Designing a minibinder for ribosome-binding factor A

Ribosome-binding factor A is a bacterial protein that helps the small ribosomal subunit mature. The target here comes from Actinomycetota, and its sequence may cover just one domain. The binding site runs across several strands and their neighboring loops, and takes in parts of the nearby helices.

Target sequence: MTRPERMRRVDEAVKQVLSETIPTLKDPRIGFVTVTAVETTRDLDHAKVWLSVFGSDRQREQTLAALEGASGVLQARINRDLKLRRTPHLEFVHDRAVAHGVRMTHLIDELTPPDEPEAEDDDRTP

Starting binder, 66 residues: HESPAEKARRLARLRRQNLREIAELAEELREKLEELGVEGVDEIVEAVVEEHLYALGFYMKRLARQ

Predicted starting complex, target first:
Amino acid sequence: MTRPERMRRVDEAVKQVLSETIPTLKDPRIGFVTVTAVETTRDLDHAKVWLSVFGSDRQREQTLAALEGASGVLQARINRDLKLRRTPHLEFVHDRAVAHGVRMTHLIDELTPPDEPEAEDDDRTP
Amino acid sequence: HESPAEKARRLARLRRQNLREIAELAEELREKLEELGVEGVDEIVEAVVEEHLYALGFYMKRLARQ
């Protein structure tokens, strides 16, 4: 079957690198962007990068285009930091808030299985 | 030609604007998740908001350096 743990680890690693690198880019067309998910193919040839981009539709289009133009810089950082066998080609896609939230449901279920009695205390404490 | 004081005011305004957009995203997400019957809506919305707040911090730091 699939190997979701391996691919999830690759996806998370790429997501982390991009989340830290995109804010350092100096292109003024790049507005406020949050990387919400990465989907990398098993052969590491291609990675779809899901983004939450605020602003008008035009501003979103400009940000996505600027990130496409910066893909070489982003790929170089991925290669440097992760040393994957191949550096994937990046495609940037707008992520809808509902899709992001649904994916987060699955992640939260997997990572935080607390059976707290009287679950009135959540773990939002500092 | 923008003075340092003018830049600080502009960045503060931009931060407030982005915080409002994150709040609007949170409300929209909450409504849709509740409509879908998803459990744990508060935790999901909080996690999504925290991701965006984290990213906002980096973005504002970048703009301050320009």
């Amino acid at each position: 079957m699939t190997r979701p743990e391996r691919m999830r680890r690759v996806d998370e690693a790429v997501k982390q690198v991009l989340s830290e690198t995109i804010p350092t880019l100096k292109d003024p067309r790049i507005g406020f962007v949050t990387v919400t998910a990465v989907e990398t193919t098993r052969d590491l040839d291609h990675a779809k990068v899901w983004l939450s981009v605020f602003g008008s539709d035009r501003q979103r289009e400009q940000t996505l285009a600027a990130l496409e133009g910066a893909s070489g810089v982003l790929q170089a950082r991925i290669n440097r930091d992760l040393k994957l066998r191949r550096t994937p080609h990046l495609e940037f896609v707008h992520d809808r808030a509902v899709a992001h939230g649904v994916r987060m449901t699955h992640l939260i279920d997997e990572l935080t299985p607390p059976d707290e009695p009287e679950a009135e205390d959540d773990d939002r404490t500092p | 030609h923008e003075s340092p004081a003018e830049k600080a005011r502009r960045l503060a305004r931009l931060r407030r604007q982005n915080l409002r957009e994150i709040a609007e995203l949170a409300e929209e997400l909450r409504e849709k998740l509740e409509e879908l019957g998803v459990e744990g809506v508060d935790e999901i919305v909080e996690a999504v908001v925290e991701e965006h707040l984290y990213a906002l911090g980096f973005y504002m730091k970048r703009l301050a350096r320009q």

All the structures and binding effects described here are computed, and nothing has been measured.

The binder has two helices joined by a loop. Its first helix lies against target F32 and F54 and continues to target A97 and V98. The second runs back from target T105, M104 and H100, across target T34, to target P23. Edits always refer to the binder. Each mutant is made from the working design, the best one so far, and is compared with it.

What happens when L19E in the first helix is paired with V38P in the loop?

Prediction: The modelled interaction gets much weaker. Binder L19 has no consistent target contact and V38 only grazes target T105, so lost contacts explain little. The mutant cannot be placed reliably on the target. A new charge or a rigid proline may disturb the binder's own fold, but the two effects cannot be separated.

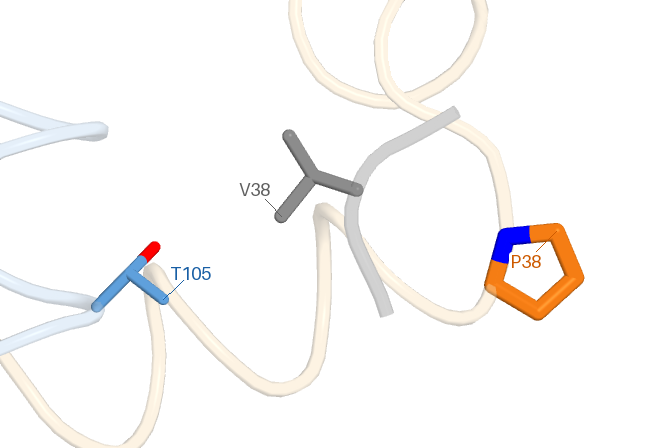
V38P near target T105, overlaid on the earlier pose, with the old side chain gray, the new one orange and the target blue. Dashes in these pictures mark polar contacts in a single prediction; the text counts only contacts that most of the models share.

How does E51I, midway along the second helix, affect binding?

Prediction: Predicted affinity is far lower. Binder E51 forms a salt bridge with target K15 and a hydrogen bond to target H100. Isoleucine can make neither, which probably explains why the mutant has no well-defined binding position.

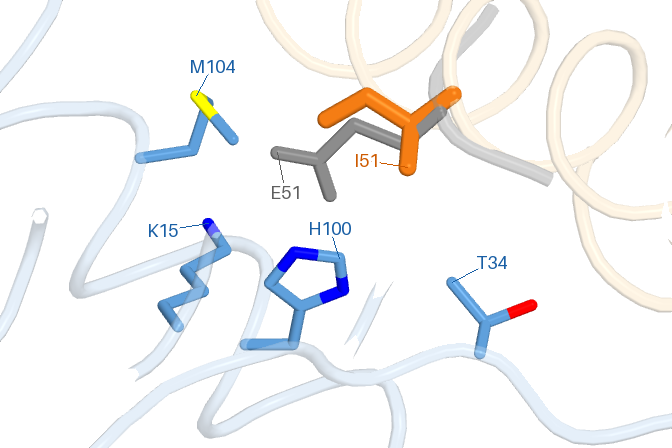
E51I overlaid on the earlier pose, with target K15, T34, H100 and M104.

What does R62L do near the end of the second helix?

Prediction: Predicted binding is sharply reduced. Binder R62 rests against target P23 and donates a hydrogen bond to the backbone of target I30. With leucine, no dependable pose emerges. The likely lesson is that a hydrophobic side chain cannot replace a donor reaching into this target loop.

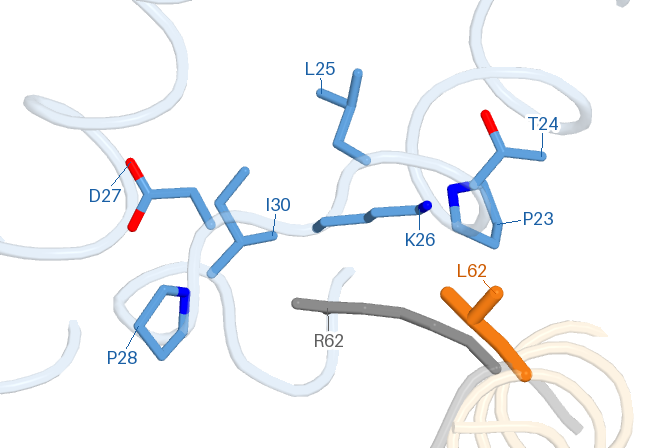
R62L overlaid on the earlier pose, near target P23, L25 and I30.

What about A55S and F58P together, both in the second helix?

Prediction: The pair is expected to hurt badly. Binder A55 sits against target T34 and F58 against target P23, while the mutant's placement is uncertain. Proline tends to break helices and serine favors them less than alanine does, so either edit could contribute.

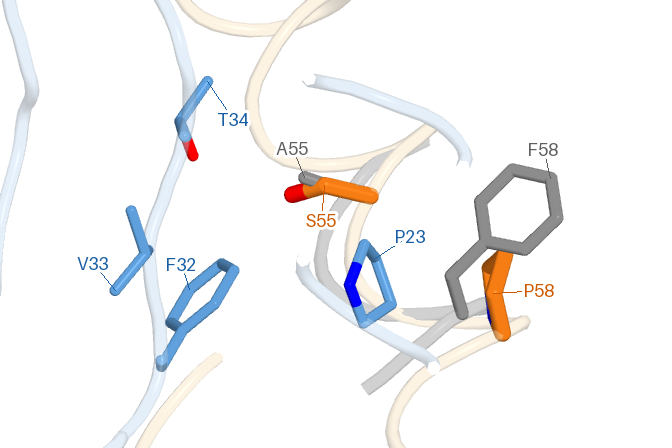
A55S and F58P overlaid on the earlier pose, with target P23, F32, V33 and T34.

How does I44Q fare, early in the second helix?

Prediction: The modelled interface deteriorates severely. Binder I44 nestles against target M104 and T105. Glutamine puts a polar amide into that largely hydrophobic contact, a plausible reason why the mutant finds no clear seat on the target.

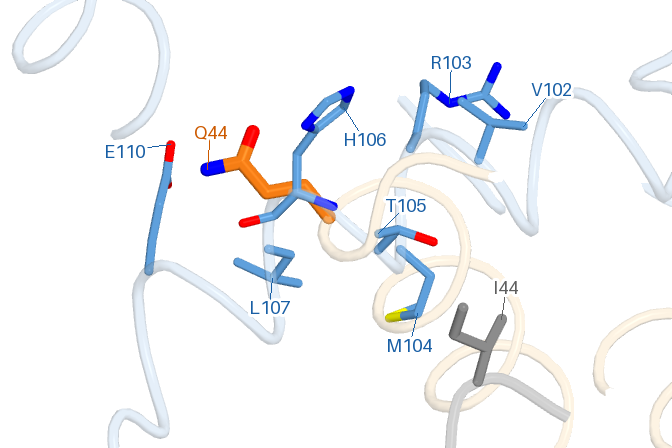
I44Q overlaid on the earlier pose, beside target M104, T105 and their neighbors.

What follows from V38L in the loop and V48Q in the second helix?

Prediction: Predicted affinity is much lower. Binder V38 brushes target T105 and V48 lies against target H100, but the mutant's contacts cannot be assigned reliably. Burying a polar glutamine may be costly, although the loop edit could share the blame.

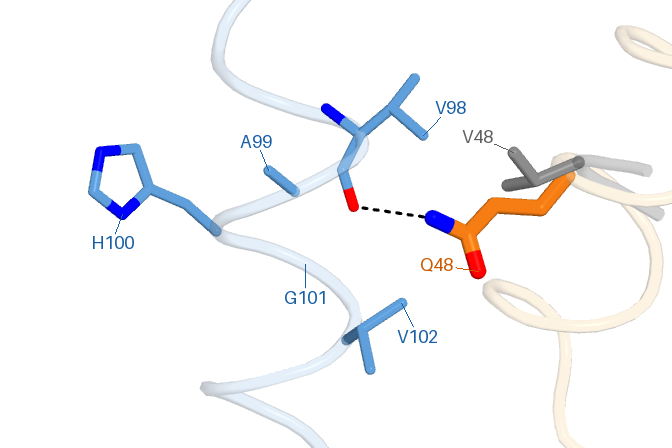
V48Q with target residues V98 through V102, including H100.

What is the effect of A55L and L56F, neighbors in the second helix?

Prediction: The modelled interaction becomes far weaker. Binder A55 meets target T34 and L56 meets target F32, and the mutant has no convincing bound arrangement. Both edits add bulk, so one or both may crowd a spot where the helix already lies close to the target.

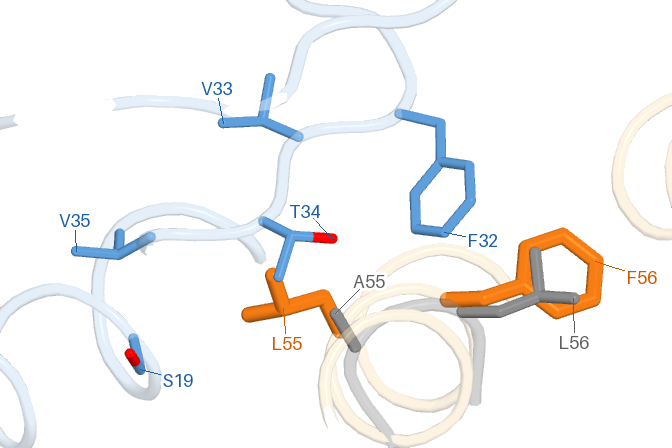
A55L and L56F overlaid on the earlier pose, with target S19 and F32 through V35.

What happens with N18Y in the first helix and V48F in the second?

Prediction: Predicted binding is greatly improved, and this mutant becomes the working design. Binder N18 touches target F32, whereas Y18 reaches both target F32 and F54. Binder F48 keeps the contact that valine made with target H100. Aromatic rings offer broad surfaces to the target's own rings, which may explain the gain, though neither edit is tested alone.

The binder also shifts its position. Its L36 now meets target T105 and its V38 meets target I108. In exchange, binder K32 leaves target V98, I44 leaves target T105, and E51 loses its hydrogen bond to target H100.

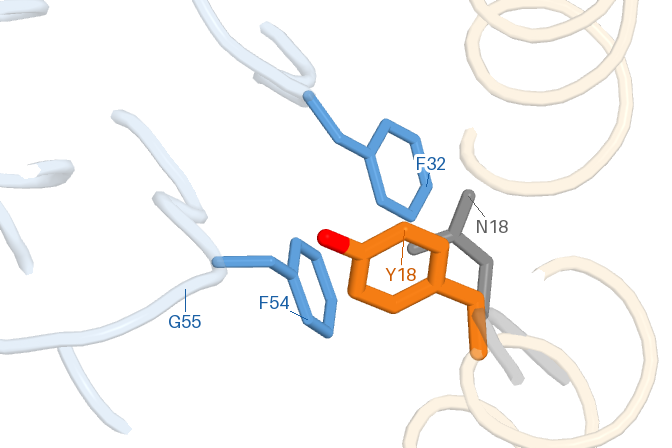
N18Y with target F32, F54 and G55.

With those two edits in place, what does F58K do in the second helix?

Prediction: Predicted affinity is higher, and the edit is carried forward. Binder K58 lies against target P23, as the phenylalanine did, while binder L36 loses touch with target T105. These contacts do not explain the gain by themselves. Lysine may suit the spot because its carbon chain can cover the proline while its charge complements nearby target E20.

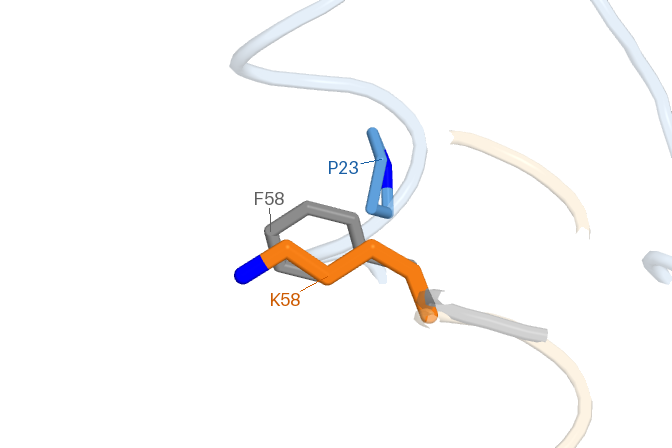
F58K beside target P23.

How does the second helix respond to E51M and R62W?

Prediction: The modelled interface deteriorates sharply. In the working design, binder E51 pairs with target K15 and R62 hydrogen-bonds to the backbone of target I30. Methionine has no charge, tryptophan lacks arginine's flexible reach, and the mutant's pose is unresolved. The result fits the earlier single edits at both positions.

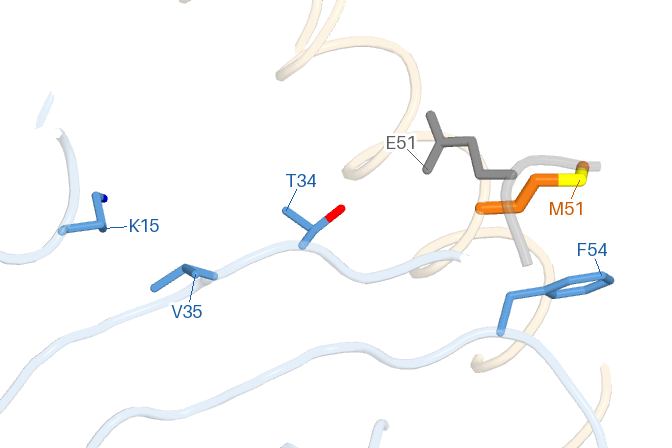
E51M with target K15, T34, V35 and F54.

What does Y59W do, late in the second helix?

Prediction: This edit is expected to hurt a great deal. Binder W59 covers target G31 and F32, just as Y59 does. The mutant even gains polar contacts, from binder Y54 and K58 to target E20 and from R62 to the backbone of target L25. The contacts therefore do not account for the loss. Perhaps the larger ring fits the target loop less well.

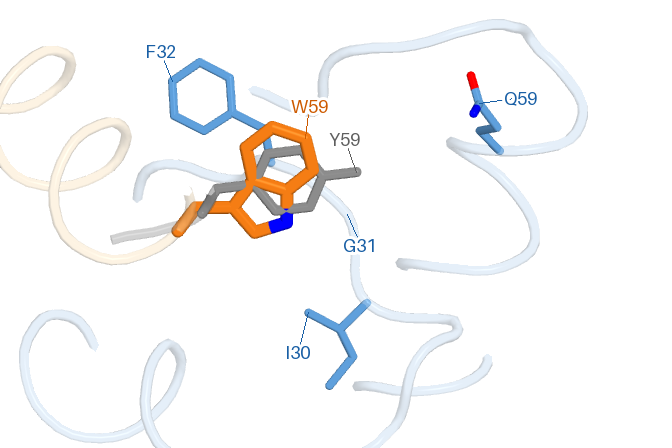
Y59W with target I30, G31, F32 and Q59.

How does L29I in the first helix compare?

Prediction: Predicted binding is reduced. Binder L29 has no persistent target contact at this stage, while I29 touches target H100, and binder L25 and E28 both pick up target A97. Added contacts evidently do not guarantee a gain. One possible cost is that isoleucine branches next to the backbone and suits a helix less than leucine does.

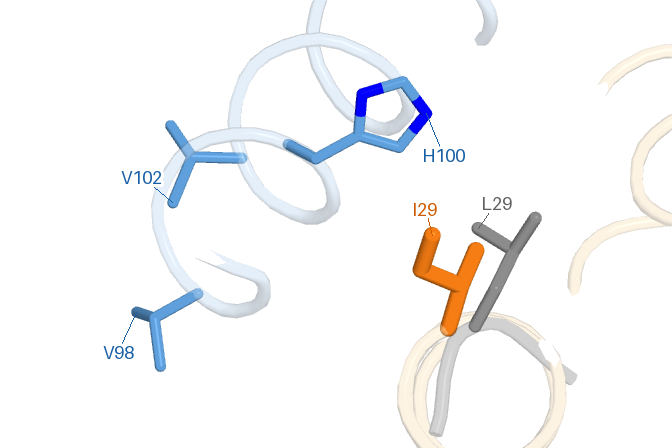
L29I with target V98, H100 and V102.

What comes of E21L in the first helix combined with E51R in the second?

Prediction: The modelled interaction gets much weaker. Binder E21 lies against target F54 and E51 forms the salt bridge with target K15. The mutant yields no trustworthy pose. Arginine would face that lysine with a like charge, making repulsion a reasonable suspect, though E21L may also matter.

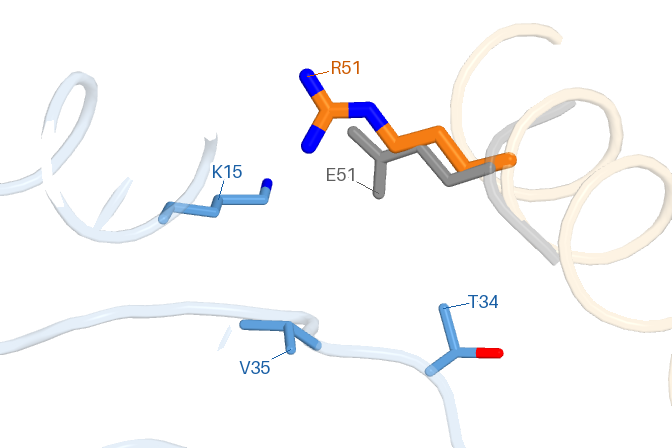
E51R overlaid on the earlier pose, with target K15, T34 and V35.

What is the effect of K32A, toward the end of the first helix?

Prediction: The modelled interface improves, and the edit joins the working design. Binder K32 has no stable partner on the target, but A32 settles against target V98. Binder L29 also gains target A97, L36 gains target V102, and Y54 forms a hydrogen bond to target E20. A small, helix-friendly side chain may let this part of the binder sit closer to the target helix.

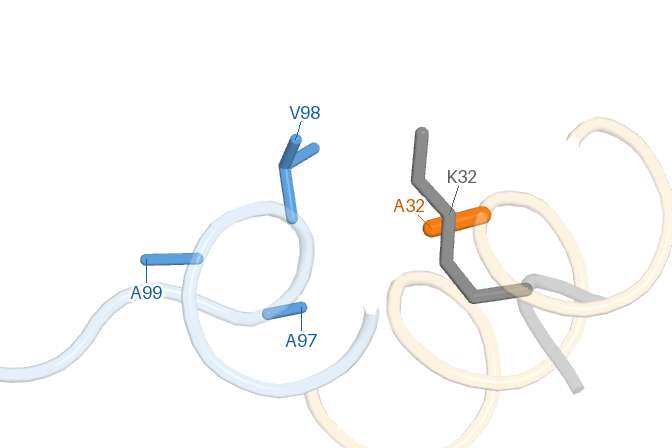
K32A with target A97, V98 and A99.

What happens with Y59V in the second helix?

Prediction: Predicted affinity is far lower. The ring of binder Y59 lies over target G31 and F32, and with valine the binder has no settled position. Glycine leaves the target backbone open to a flat ring, and valine is probably too short to cover it.

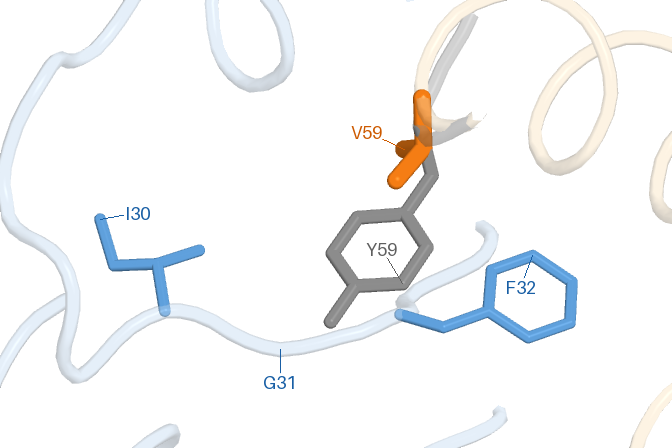
Y59V overlaid on the earlier pose, with target I30, G31 and F32.

How does L25Y fare in the first helix?

Prediction: Predicted binding is greatly reduced. Binder L25 rests on target F54. Y25 instead lies against target S52, R96 and A97, with hydrogen bonds to target S52 and the backbone of target D95. Polar groups must give up water to form such bonds, so they may not repay the loss of a snug hydrophobic contact.

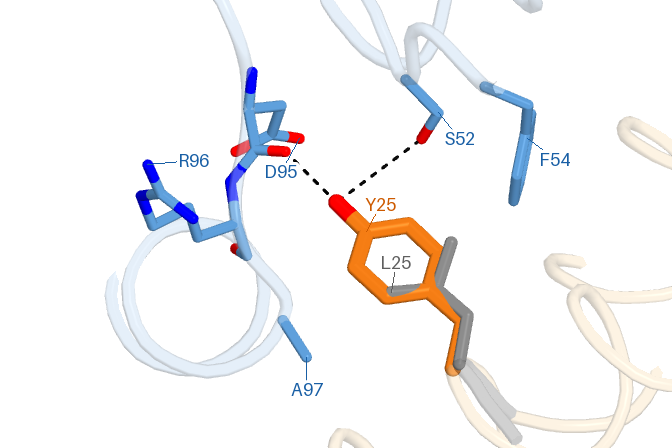
L25Y with target S52, F54, D95, R96 and A97.

What about Y59T in the second helix?

Prediction: The edit is expected to hurt severely. Binder Y59 spans target G31 and F32, whereas the threonine mutant cannot be positioned with any certainty. Threonine has a hydroxyl but no ring. Together with the valine and tryptophan results, this suggests that tyrosine's particular size and shape matter.

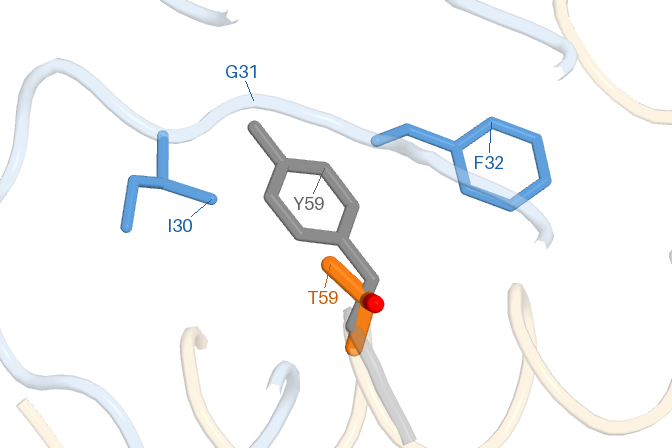
Y59T overlaid on the earlier pose, with target I30, G31 and F32.

What does L29Y do in the first helix?

Prediction: The modelled interaction gets weaker. Binder L29 now touches target A97 and H100. Y29 hydrogen-bonds to target H100 and lies against it and target G101 and M104. Meanwhile, binder A32 loses target V98, L33 loses target G101, and I44 loses target M104. The large ring appears to make its contacts at its neighbors' expense.

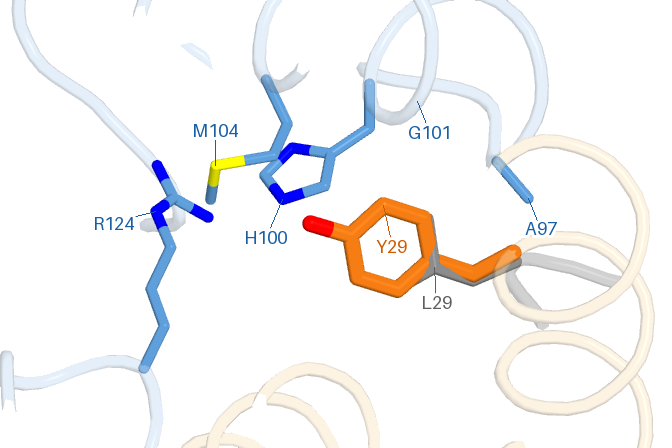
L29Y with target A97, H100, G101, M104 and R124.

The best design overall carries N18Y, K32A, V48F and F58K. Its predicted binding is greatly improved over the start, and its interface is modelled with confidence.

Final sequence: HESPAEKARRLARLRRQYLREIAELAEELREALEELGVEGVDEIVEAFVEEHLYALGKYMKRLARQ

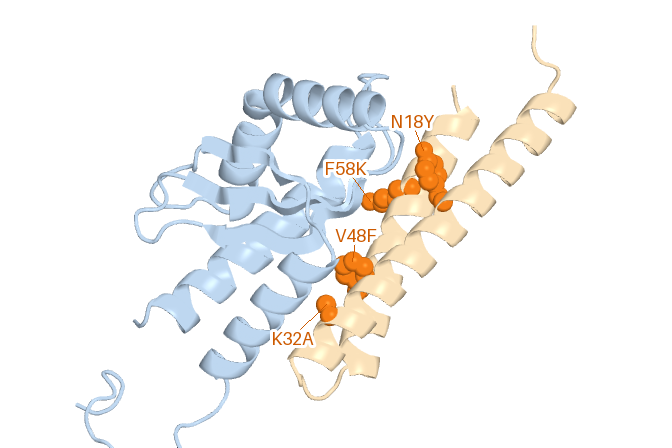
The whole final complex, with the target pale blue, the binder pale orange and the side chains changed by N18Y, K32A, V48F and F58K as orange spheres.

The predictions favor a binder that covers target F32 and F54 with well-fitted, mostly hydrophobic side chains. Binder Y18, E21, I22, L25, H52, L56 and Y59 surround this patch, with leucine preferred to tyrosine at 25 and tyrosine preferred to every replacement tried at 59. Along the target helix from A97 to M104, they favor leucine at binder position 29, a small residue at 32 and a hydrophobic one at 44. Aromatic rings at binder positions 18 and 48 are favored as a pair, and alanine at 55 looks suited to target T34, although it is only ever changed alongside another residue.

Among the polar contacts, the predictions favor an acid at binder position 51 for target K15 and arginine at 62 for the backbone of target I30. They also favor lysine at 58, which in the final model both touches target P23 and forms a salt bridge with target E20. They argue against hydrophobic replacements at 51 and 62, glutamine in the hydrophobic contacts, and probably proline within a helix. They also warn against adding bulk at binder positions 25, 29 or 59, where mutants gain hydrogen bonds yet have lower predicted affinity.